User: Which surface of the cyclic nucleotide-binding domain-containing protein from Mycobacterium ulcerans does this nanobody cover?

Target: MAGIGDGALRELADTAKVLAAPDGALITCEGDHGDTYYVILEGAAQVLDDDTAVHHLGPGEGFGEQAILRDVPRTATVRAVGDTTLVAVDREAFQRARR

Starting nanobody: DVQLVESGGGLVQAGGSLRVSCAASGRTSSIYAMGWFRQAPGKEREFVAAINWIGGTTYYADSVKGRFTISRDSAKNTVYLQMNSLKPEDTAVYYCAASVRVSTEPYLPESYVTYWGQGTQVTVSS

Predicted complex (target, then binder):
């Protein structure tokens, strides 16, 4: 994963869950409760506004931090583009990795 | 759209076994997980078992753990529920369920279910 130091990456991988999202699967849904931050390891995703793709995400990019940082419902729906491998990081692990 | 068709329900004596199947057809490429719910007369529908499509990780309700086994045949887009040591309280309509939503929960939340089958009746007699 680009943009994260080697030690933090190994610690994150040890404590986080790795998930496989098939093409078209919904990773987050706008309005849902969520406290999971996601990082793309392989594949891609798109951020949707009323079913229209408004932003694209690739490997090394993360999303879902607003629900954690502001304690609010998900602000966007994110859909996998092609088979996508994700690291799922809960609130505690996310806050620890920011140190 | 995805269609789910259950089969294999029927009448069985307590202590017996039964296998129900669910075949998925249509636009199945986005399915994240498939599973089974059941609803007895006068009760709310409850989770039974689920399997993630990629990786094959399984989850079970406590009431069926050790007795039921969920499995899949990805070549046929089919999910099976092998039910052993059946009890009268297992009597219910069993519904196949599929979700396109990614989940970190150790079960399939009903609110995540995108597609439902029509159900197959399982009756366990004393």
């Amino acid at each position: 994963m680009a943009g994260i130091g080697d030690g933090a990456l190994r610690e994150l991988a040890d404590t986080a869950k790795v998930l496989a999202a098939p093409d078209g699967a919904l990773i987050t849904c706008e309005g849902d409760h969520g406290d999971t931050y996601y990082v793309i390891l392989e594949g891609a995703a798109q951020v949707l506004d009323d079913d229209t793709a408004v932003h694209h995400l690739g490997p090394g990019e993360g999303f879902g931090e607003q629900a954690i940082l502001r304690d609010v419902p998900r602000t966007a729906t994110v859909r996998a583009v092609g088979d996508t491998t994700l690291v799922a990081v809960d609130r505690e692990a996310f806050q620890r990795a920011r140190r | 759209d995805v269609q789910l068709v259950e089969s294999g329900g029927g009448l069985v004596q307590a202590g017996g076994s039964l296998r129900v199947s669910c075949a998925a057809s249509g636009r199945t490429s986005s399915i994240y997980a498939m599973g089974w719910f059941r609803q007895a007369p006068g009760k709310e529908r409850e989770f039974v078992a689920a399997i993630n499509w990629i990786g094959g990780t399984t989850y079970y309700a406590d009431s069926v753990k050790g007795r039921f086994t969920i499995s899949r045949d990805s070549a046929k887009n089919t999910v099976y529920l092998q039910m052993n040591s059946l009890k009268p309280e297992d009597t219910a309509v069993y519904y196949c369920a599929a979700s396109v939503r990614v989940s970190t929960e150790p079960y399939l939340p009903e609110s995540y279910v995108t597609y439902w089958g029509q159900g197959t009746q399982v009756t366990v007699s004393s």

Advisor: It covers a patch of strands and loops, mostly between the target's Lys17 and Asp32. The binder's CDR3 runs along the strand carrying target Leu26, while CDR1 and CDR2 sit near target Pro22. Numbering is sequential along each chain, rather than by an antibody scheme. All structures and binding effects here are a model's predictions, presumably reasonable but not measured.

User: What does p.Arg101Tyr/p.Val102Met do to the starting design, our first baseline?

Advisor: In CDR3, Arg101 rests on target Cys29 and forms a salt bridge with target Asp32. Val102 packs against target Ala21, Leu26 and Ile27, with a backbone hydrogen bond to Leu26. The variant is a far poorer predicted binder, with no reliable placement on the target. Losing the charge or lengthening the packed side chain could each be responsible.

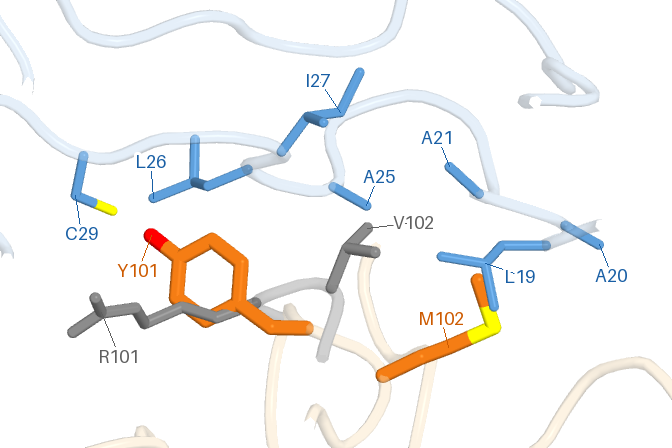
Replacements p.Arg101Tyr/p.Val102Met, overlaid on the baseline pose by target Leu26, Ile27 and Cys29, with old side chains gray, new ones orange and target residues blue. Here and below, any dashes link polar atoms that lie close in one sampled model; a bond that most other predictions lack is treated as absent in the text.

User: How about p.Tyr32Leu/p.Val102His/p.Ser103Asn?

Advisor: Besides Val102, this alters the binder's Tyr32 in CDR1, which grazes target Leu19, Ala20 and Pro22, and Ser103, which brushes Leu19. It comes out far behind in the prediction, and its pose is uncertain. Polar histidine may suit valine's nonpolar site badly, but the three effects cannot be separated.

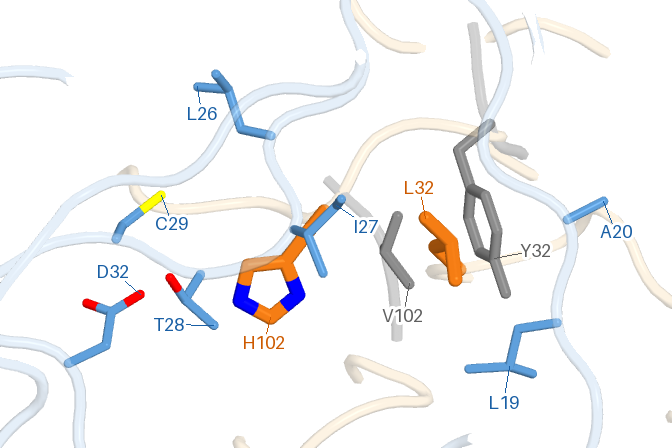
Replacements p.Val102His and p.Tyr32Leu, with target Leu19, Ala20, Leu26 and Ile27.

User: And p.Val102Phe alone?

Advisor: This changes only the valine lying against target Ala21, Leu26 and Ile27. The result is a far poorer predicted binder that the model cannot place confidently. Being hydrophobic is evidently not enough here, and the ring probably needs more room than the paired backbones allow.

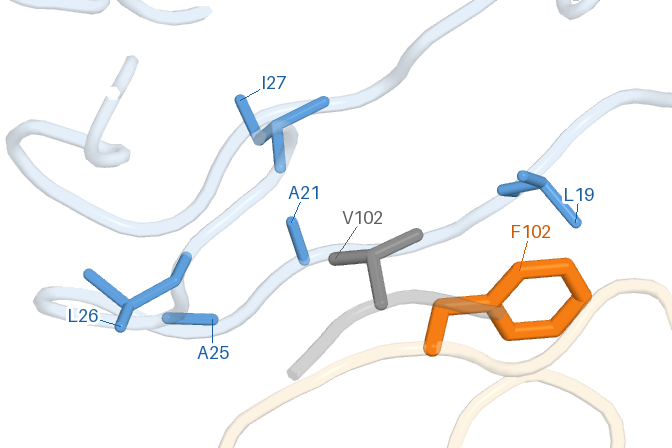
Replacement p.Val102Phe, overlaid on the baseline pose by target Ala21, Leu26 and Ile27.

User: What happens with p.Ser30Phe/p.Tyr32Arg in CDR1?

Advisor: Ser30 sits against target Gly24, and Tyr32 skims target Leu19, Ala20 and Pro22. In the prediction this pair falls far behind, with no dependable pose. A ring might crowd the target's backbone at Gly24, or arginine's charge might suit its nonpolar neighbours poorly.

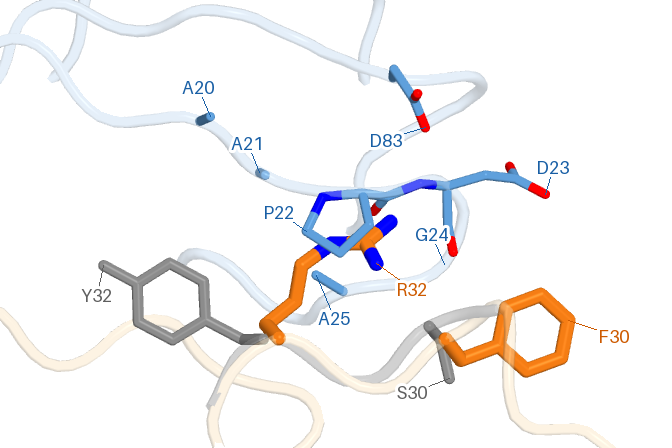
Replacements p.Ser30Phe/p.Tyr32Arg, overlaid on the baseline pose by target Ala20, Pro22 and Gly24.

User: What about p.Arg101Gly/p.Thr104Val?

Advisor: Arg101 supplies the salt bridge to target Asp32, and Thr104 hydrogen-bonds through its backbone to target Lys17. This is a much poorer predicted binder, without a settled position. Glycine removes the charge and loosens the loop, a plausible cause, though the valine may also contribute.

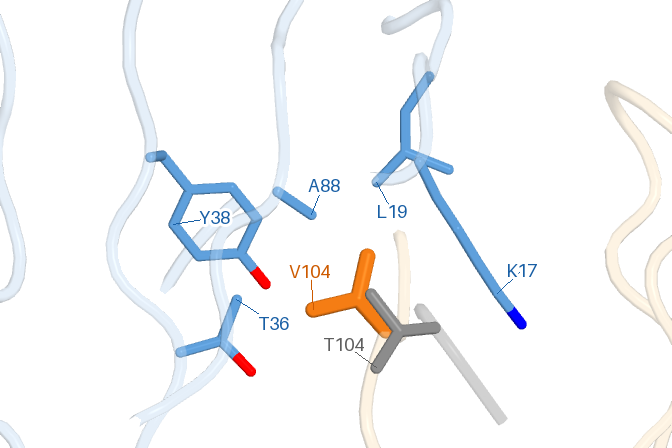
Replacement p.Thr104Val, with target Lys17, Leu19, Thr36 and Tyr38.

User: How does p.Ile54Val fare?

Advisor: Ile54, in CDR2, leans on target Ala20 and Pro22. The variant comes out ahead in the prediction and becomes the baseline. Valine, one carbon smaller, keeps the Ala20 contact and gives up Pro22, so the contacts do not explain the gain.

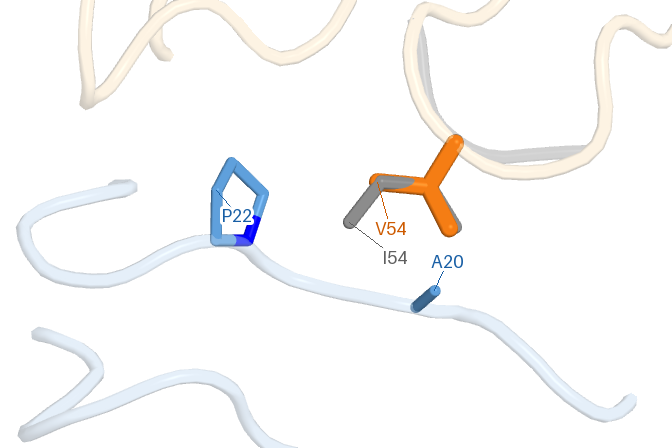
Replacement p.Ile54Val, with target Ala20 and Pro22.

User: What does p.Tyr32Asn/p.Val102Pro do?

Advisor: Tyr32 lightly touches the target around Ala20, while Val102 pairs its backbone with target Leu26. The variant is a far poorer predicted binder, and no trustworthy pose emerges. Proline lacks an amide hydrogen and could disrupt that pairing, although the asparagine's effect is unknown.

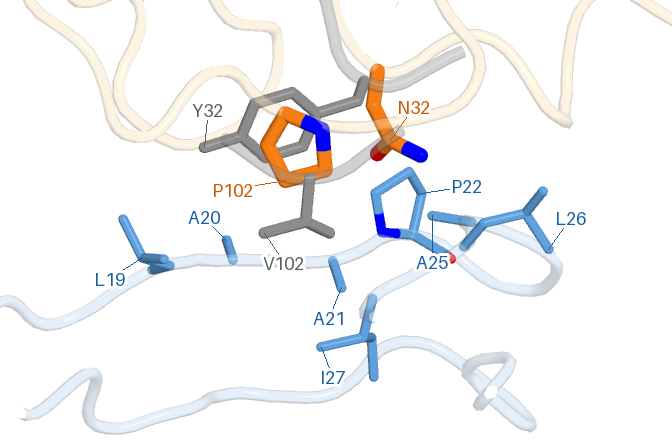
Replacements p.Val102Pro and p.Tyr32Asn, overlaid on the baseline pose by target Ala20, Leu26 and Ile27.

User: And p.Ser29Val/p.Val102Ser?

Advisor: The binder's Ser29 just reaches target Pro22 and Asp23, and Val102 covers target Ala21, Leu26 and Ile27. The prediction puts this variant far behind and leaves its placement unresolved. Small, polar serine would probably cover that patch poorly, but the change at 29 could matter too.

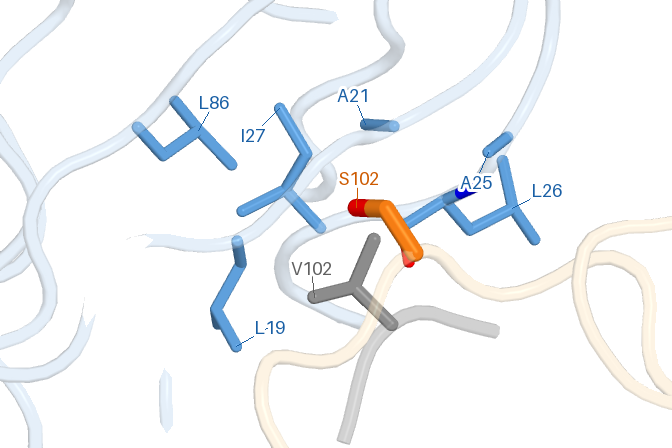
Replacement p.Val102Ser, overlaid on the baseline pose by target Ala21, Leu26 and Ile27.

User: What comes of p.Ile31Thr?

Advisor: Ile31, in CDR1, only brushes target Pro22. The variant is about level in the prediction, so the baseline stays. Threonine makes the same faint contact, suggesting that little depends on a hydrophobic side chain here.

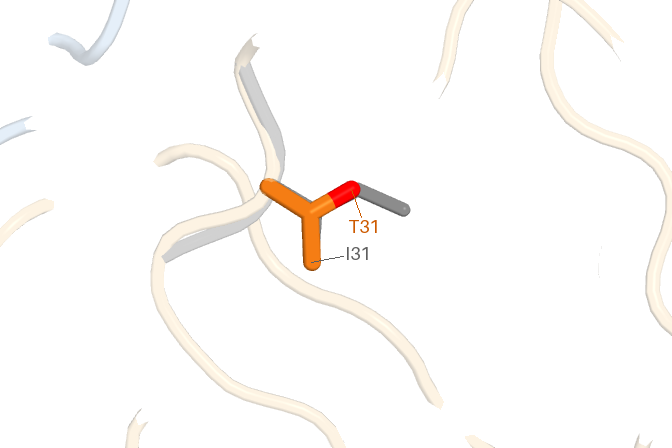
Replacement p.Ile31Thr, with no target residue close enough to be drawn.

User: How about p.Ser29Thr/p.Ser30Asn/p.Val100Ala?

Advisor: The serines border the target's Pro22 to Gly24 stretch, and Val100 both packs on target Leu26 and hydrogen-bonds to its backbone. Together the replacements give a far poorer predicted binder with no convincing pose. Alanine offers less packing and favors strands less than valine, which may matter, but either serine replacement could share the blame.

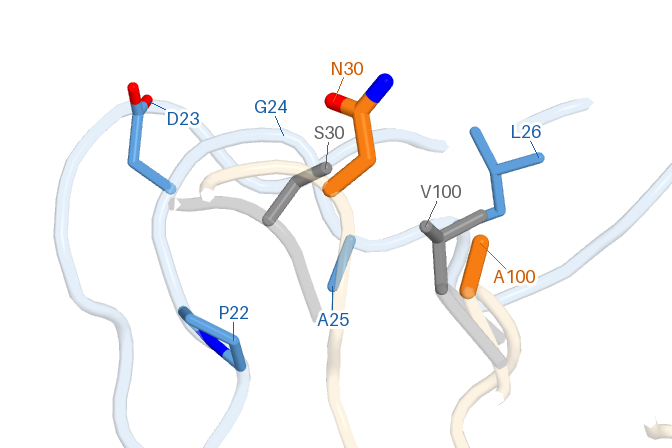
Replacements p.Val100Ala and p.Ser30Asn, with target Asp23, Gly24 and Leu26.

User: What about p.Arg101Gly/p.Ser103Asp?

Advisor: In this baseline Arg101 lies against target Leu26 and Cys29 and pairs with target Asp32, while Ser103 grazes target Leu19. The variant lands far behind in the prediction, its position in doubt. It plausibly suffers from the lost salt bridge, from a new charge beside a leucine, or from both.

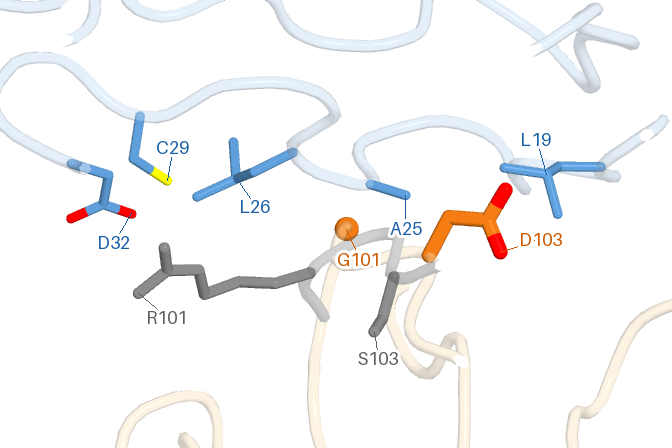
Replacements p.Arg101Gly/p.Ser103Asp, overlaid on the baseline pose by target Leu19, Cys29 and Asp32.

User: How does p.Ser29Tyr do?

Advisor: Ser29 makes only glancing contact with target Pro22 and Asp23. Tyrosine there gives a poorer predicted binder. It does pack against Asp23, but covering a charged group with a ring may cost more than the contact returns.

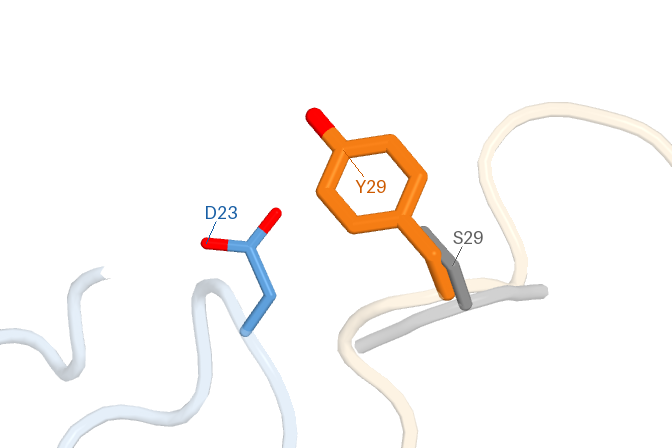
Replacement p.Ser29Tyr, with target Asp23.

User: And p.Ile31Thr/p.Pro106Asp?

Advisor: Ile31 brushes target Pro22, and Pro106 in CDR3 has no consistent target contact. The variant is a better predicted binder, and both replacements enter the baseline. Thr31 still barely reaches Pro22 and made no clear difference alone, which points to Asp106. The aspartate has no stable contact here either, so any benefit may come from loop shape or longer-range attraction.

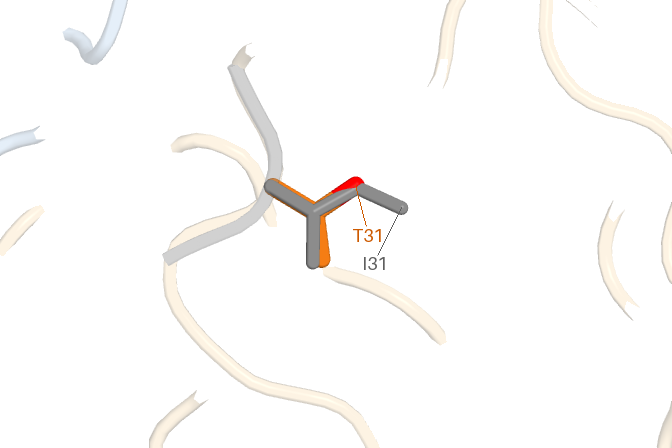
Replacement p.Ile31Thr, with no target residue near enough to show.

User: What does p.Arg101Lys do?

Advisor: Arg101 packs on target Cys29 and pairs with target Asp32. The prediction is essentially unchanged, and the baseline keeps arginine. Lysine makes both contacts, so a long, positive side chain seems to matter more than arginine's particular tip.

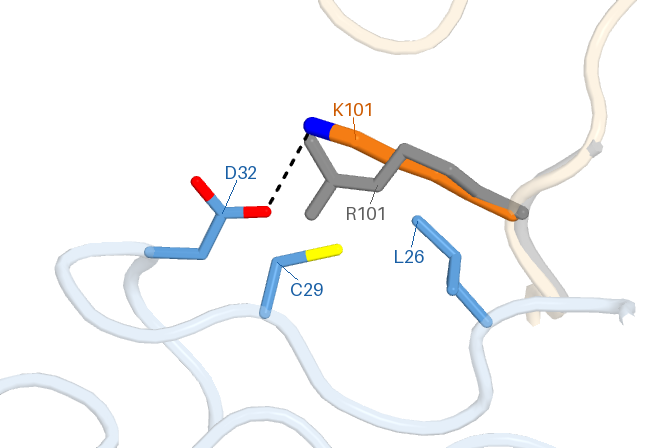
Replacement p.Arg101Lys, with target Leu26, Cys29 and Asp32.

User: And p.Arg101Trp?

Advisor: The same arginine, with its Cys29 and Asp32 contacts on the target, gives way to an aromatic ring system. This variant comes out far behind in the prediction and has no reliable pose. Tryptophan cannot form the salt bridge, and its bulk may be hard to accommodate.

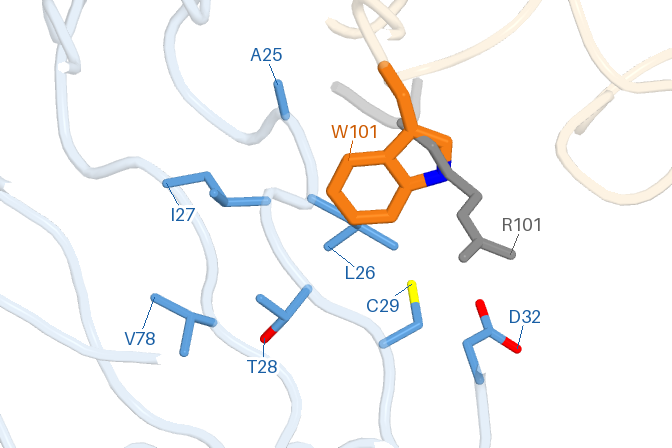
Replacement p.Arg101Trp, overlaid on the baseline pose by target Leu26, Cys29 and Asp32.

User: What happens with p.Thr104Ala?

Advisor: Thr104 reaches target Lys17 through a backbone hydrogen bond. Alanine makes a better predicted binder and joins the baseline. The bond survives, needing no particular side chain, and the binder's Tyr32 now packs on target Ala20. The smaller residue may let the nanobody settle closer.

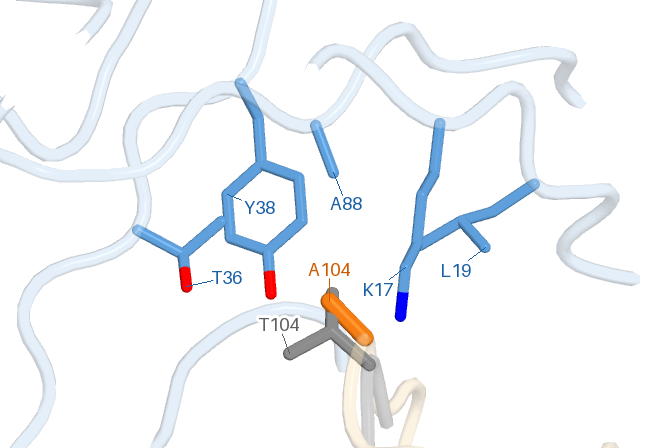
Replacement p.Thr104Ala, with target Lys17, Leu19, Thr36 and Tyr38.

User: How about p.Val54Ile/p.Arg101Lys/p.Tyr112Phe?

Advisor: Val54 rests on target Ala20, Arg101 meets target Cys29 and Asp32, and Tyr112 in CDR3 grazes Asp32. The combination comes out ahead in the prediction and becomes the baseline. The restored Ile54 packs on target Ala20, Pro22 and Asp83, Lys101 keeps arginine's contacts, and Phe112 brushes target Asp32 and His33. Val102 no longer packs on target Ala21. The broader CDR2 contact may help, but valine was favored there earlier, and no single replacement can take the credit.

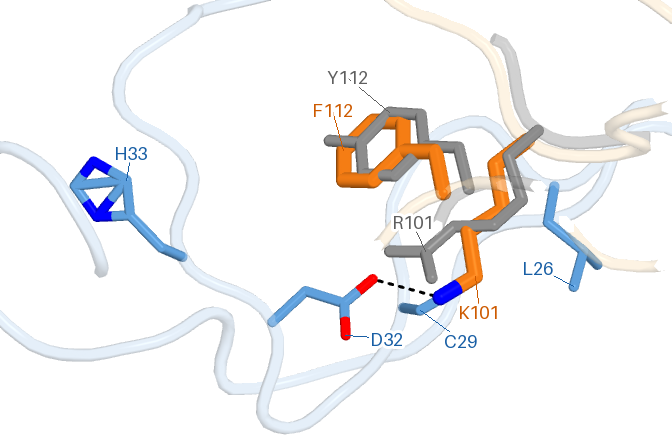
Replacements p.Arg101Lys and p.Tyr112Phe, with target Cys29, Asp32 and His33.

User: What about p.Ser30Lys/p.Val102Ile/p.Phe112Ile?

Advisor: Ser30 now hydrogen-bonds to the backbone of target Asp23 besides touching target Gly24. Val102 lies on target Leu26 and Ile27, and Phe112 skims target Asp32 and His33. The variant is a far poorer predicted binder that cannot be placed with confidence. Lysine may forfeit serine's hydrogen bond, and even isoleucine might crowd position 102, but none of the three is tested alone.

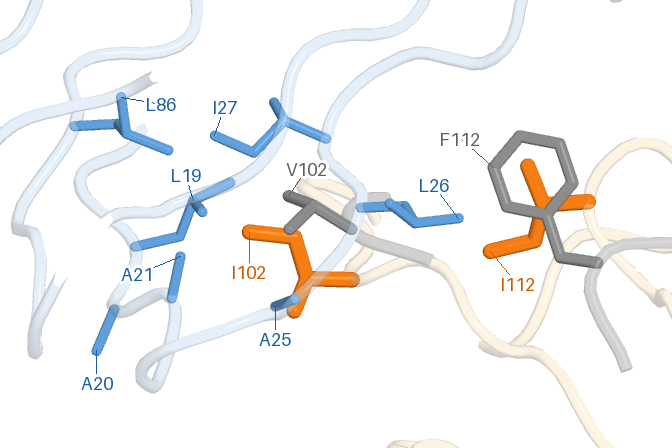
Replacements p.Val102Ile and p.Phe112Ile, with target Leu19, Ala21, Leu26 and Ile27.

User: And p.Lys101Arg/p.Ala104Thr/p.Thr114Ser?

Advisor: Lys101 meets target Cys29 and Asp32, Ala104 bonds to target Lys17, and Thr114 has no lasting target contact. In the prediction this variant drops far behind. Positions 101 and 104 keep their contacts, Ser114 adds none, and Val102 regains target Ala21, but the binder's Tyr32 stops packing on target Ala20. Undoing the helpful alanine probably contributes, though these modest shifts hardly explain so large a fall.

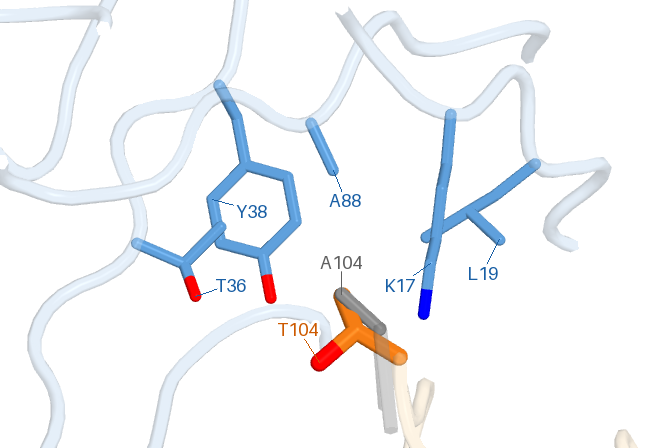
Replacement p.Ala104Thr, with target Lys17, Leu19, Thr36 and Tyr38.

User: Which design is best overall?

Advisor: It is the baseline carrying p.Ile31Thr/p.Arg101Lys/p.Thr104Ala/p.Pro106Asp/p.Tyr112Phe, with isoleucine back at 54. It is a far better predicted binder than the start, with a confidently modelled interface in which Asp106 now forms a salt bridge with target Lys17.

Final nanobody: DVQLVESGGGLVQAGGSLRVSCAASGRTSSTYAMGWFRQAPGKEREFVAAINWIGGTTYYADSVKGRFTISRDSAKNTVYLQMNSLKPEDTAVYYCAASVKVSAEDYLPESFVTYWGQGTQVTVSS

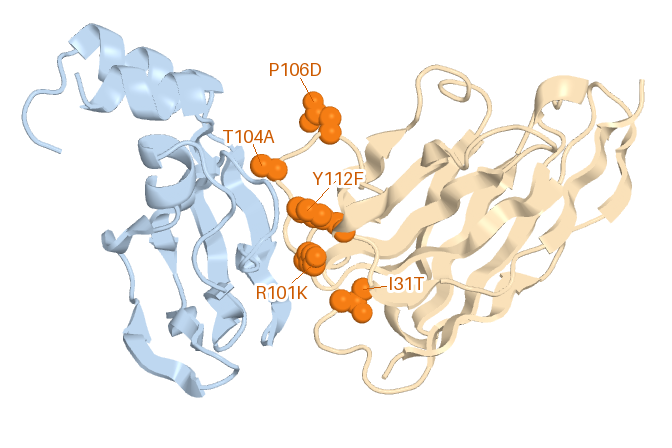
The whole final complex, with the target pale blue, the binder pale orange and side chains that differ from the start as orange spheres.

User: So what does this target want from a binder?

Advisor: The predictions favor a CDR3 that pairs its backbone with target Leu26, using compact valines at 100 and 102 to cover Leu26 and Ile27. Between them, position 101 does best with lysine or arginine, reaching past target Cys29 to Asp32. Near target Lys17, they favor a small alanine at 104 and an aspartate at 106.

Around this core, the best design has the binder's Ser30 against target Asp23 and Gly24, and its Tyr32 on target Ala20. Position 54 takes a branched hydrophobic residue, with the choice of valine or isoleucine apparently depending on context.

The predictions argue against aromatic rings at binder positions 29, 101 and 102, and against losing the positive charge at 101. Every variant that replaces Val102 or Ser30 falls far behind in the prediction, so both are best kept, although most of that evidence comes from combined replacements.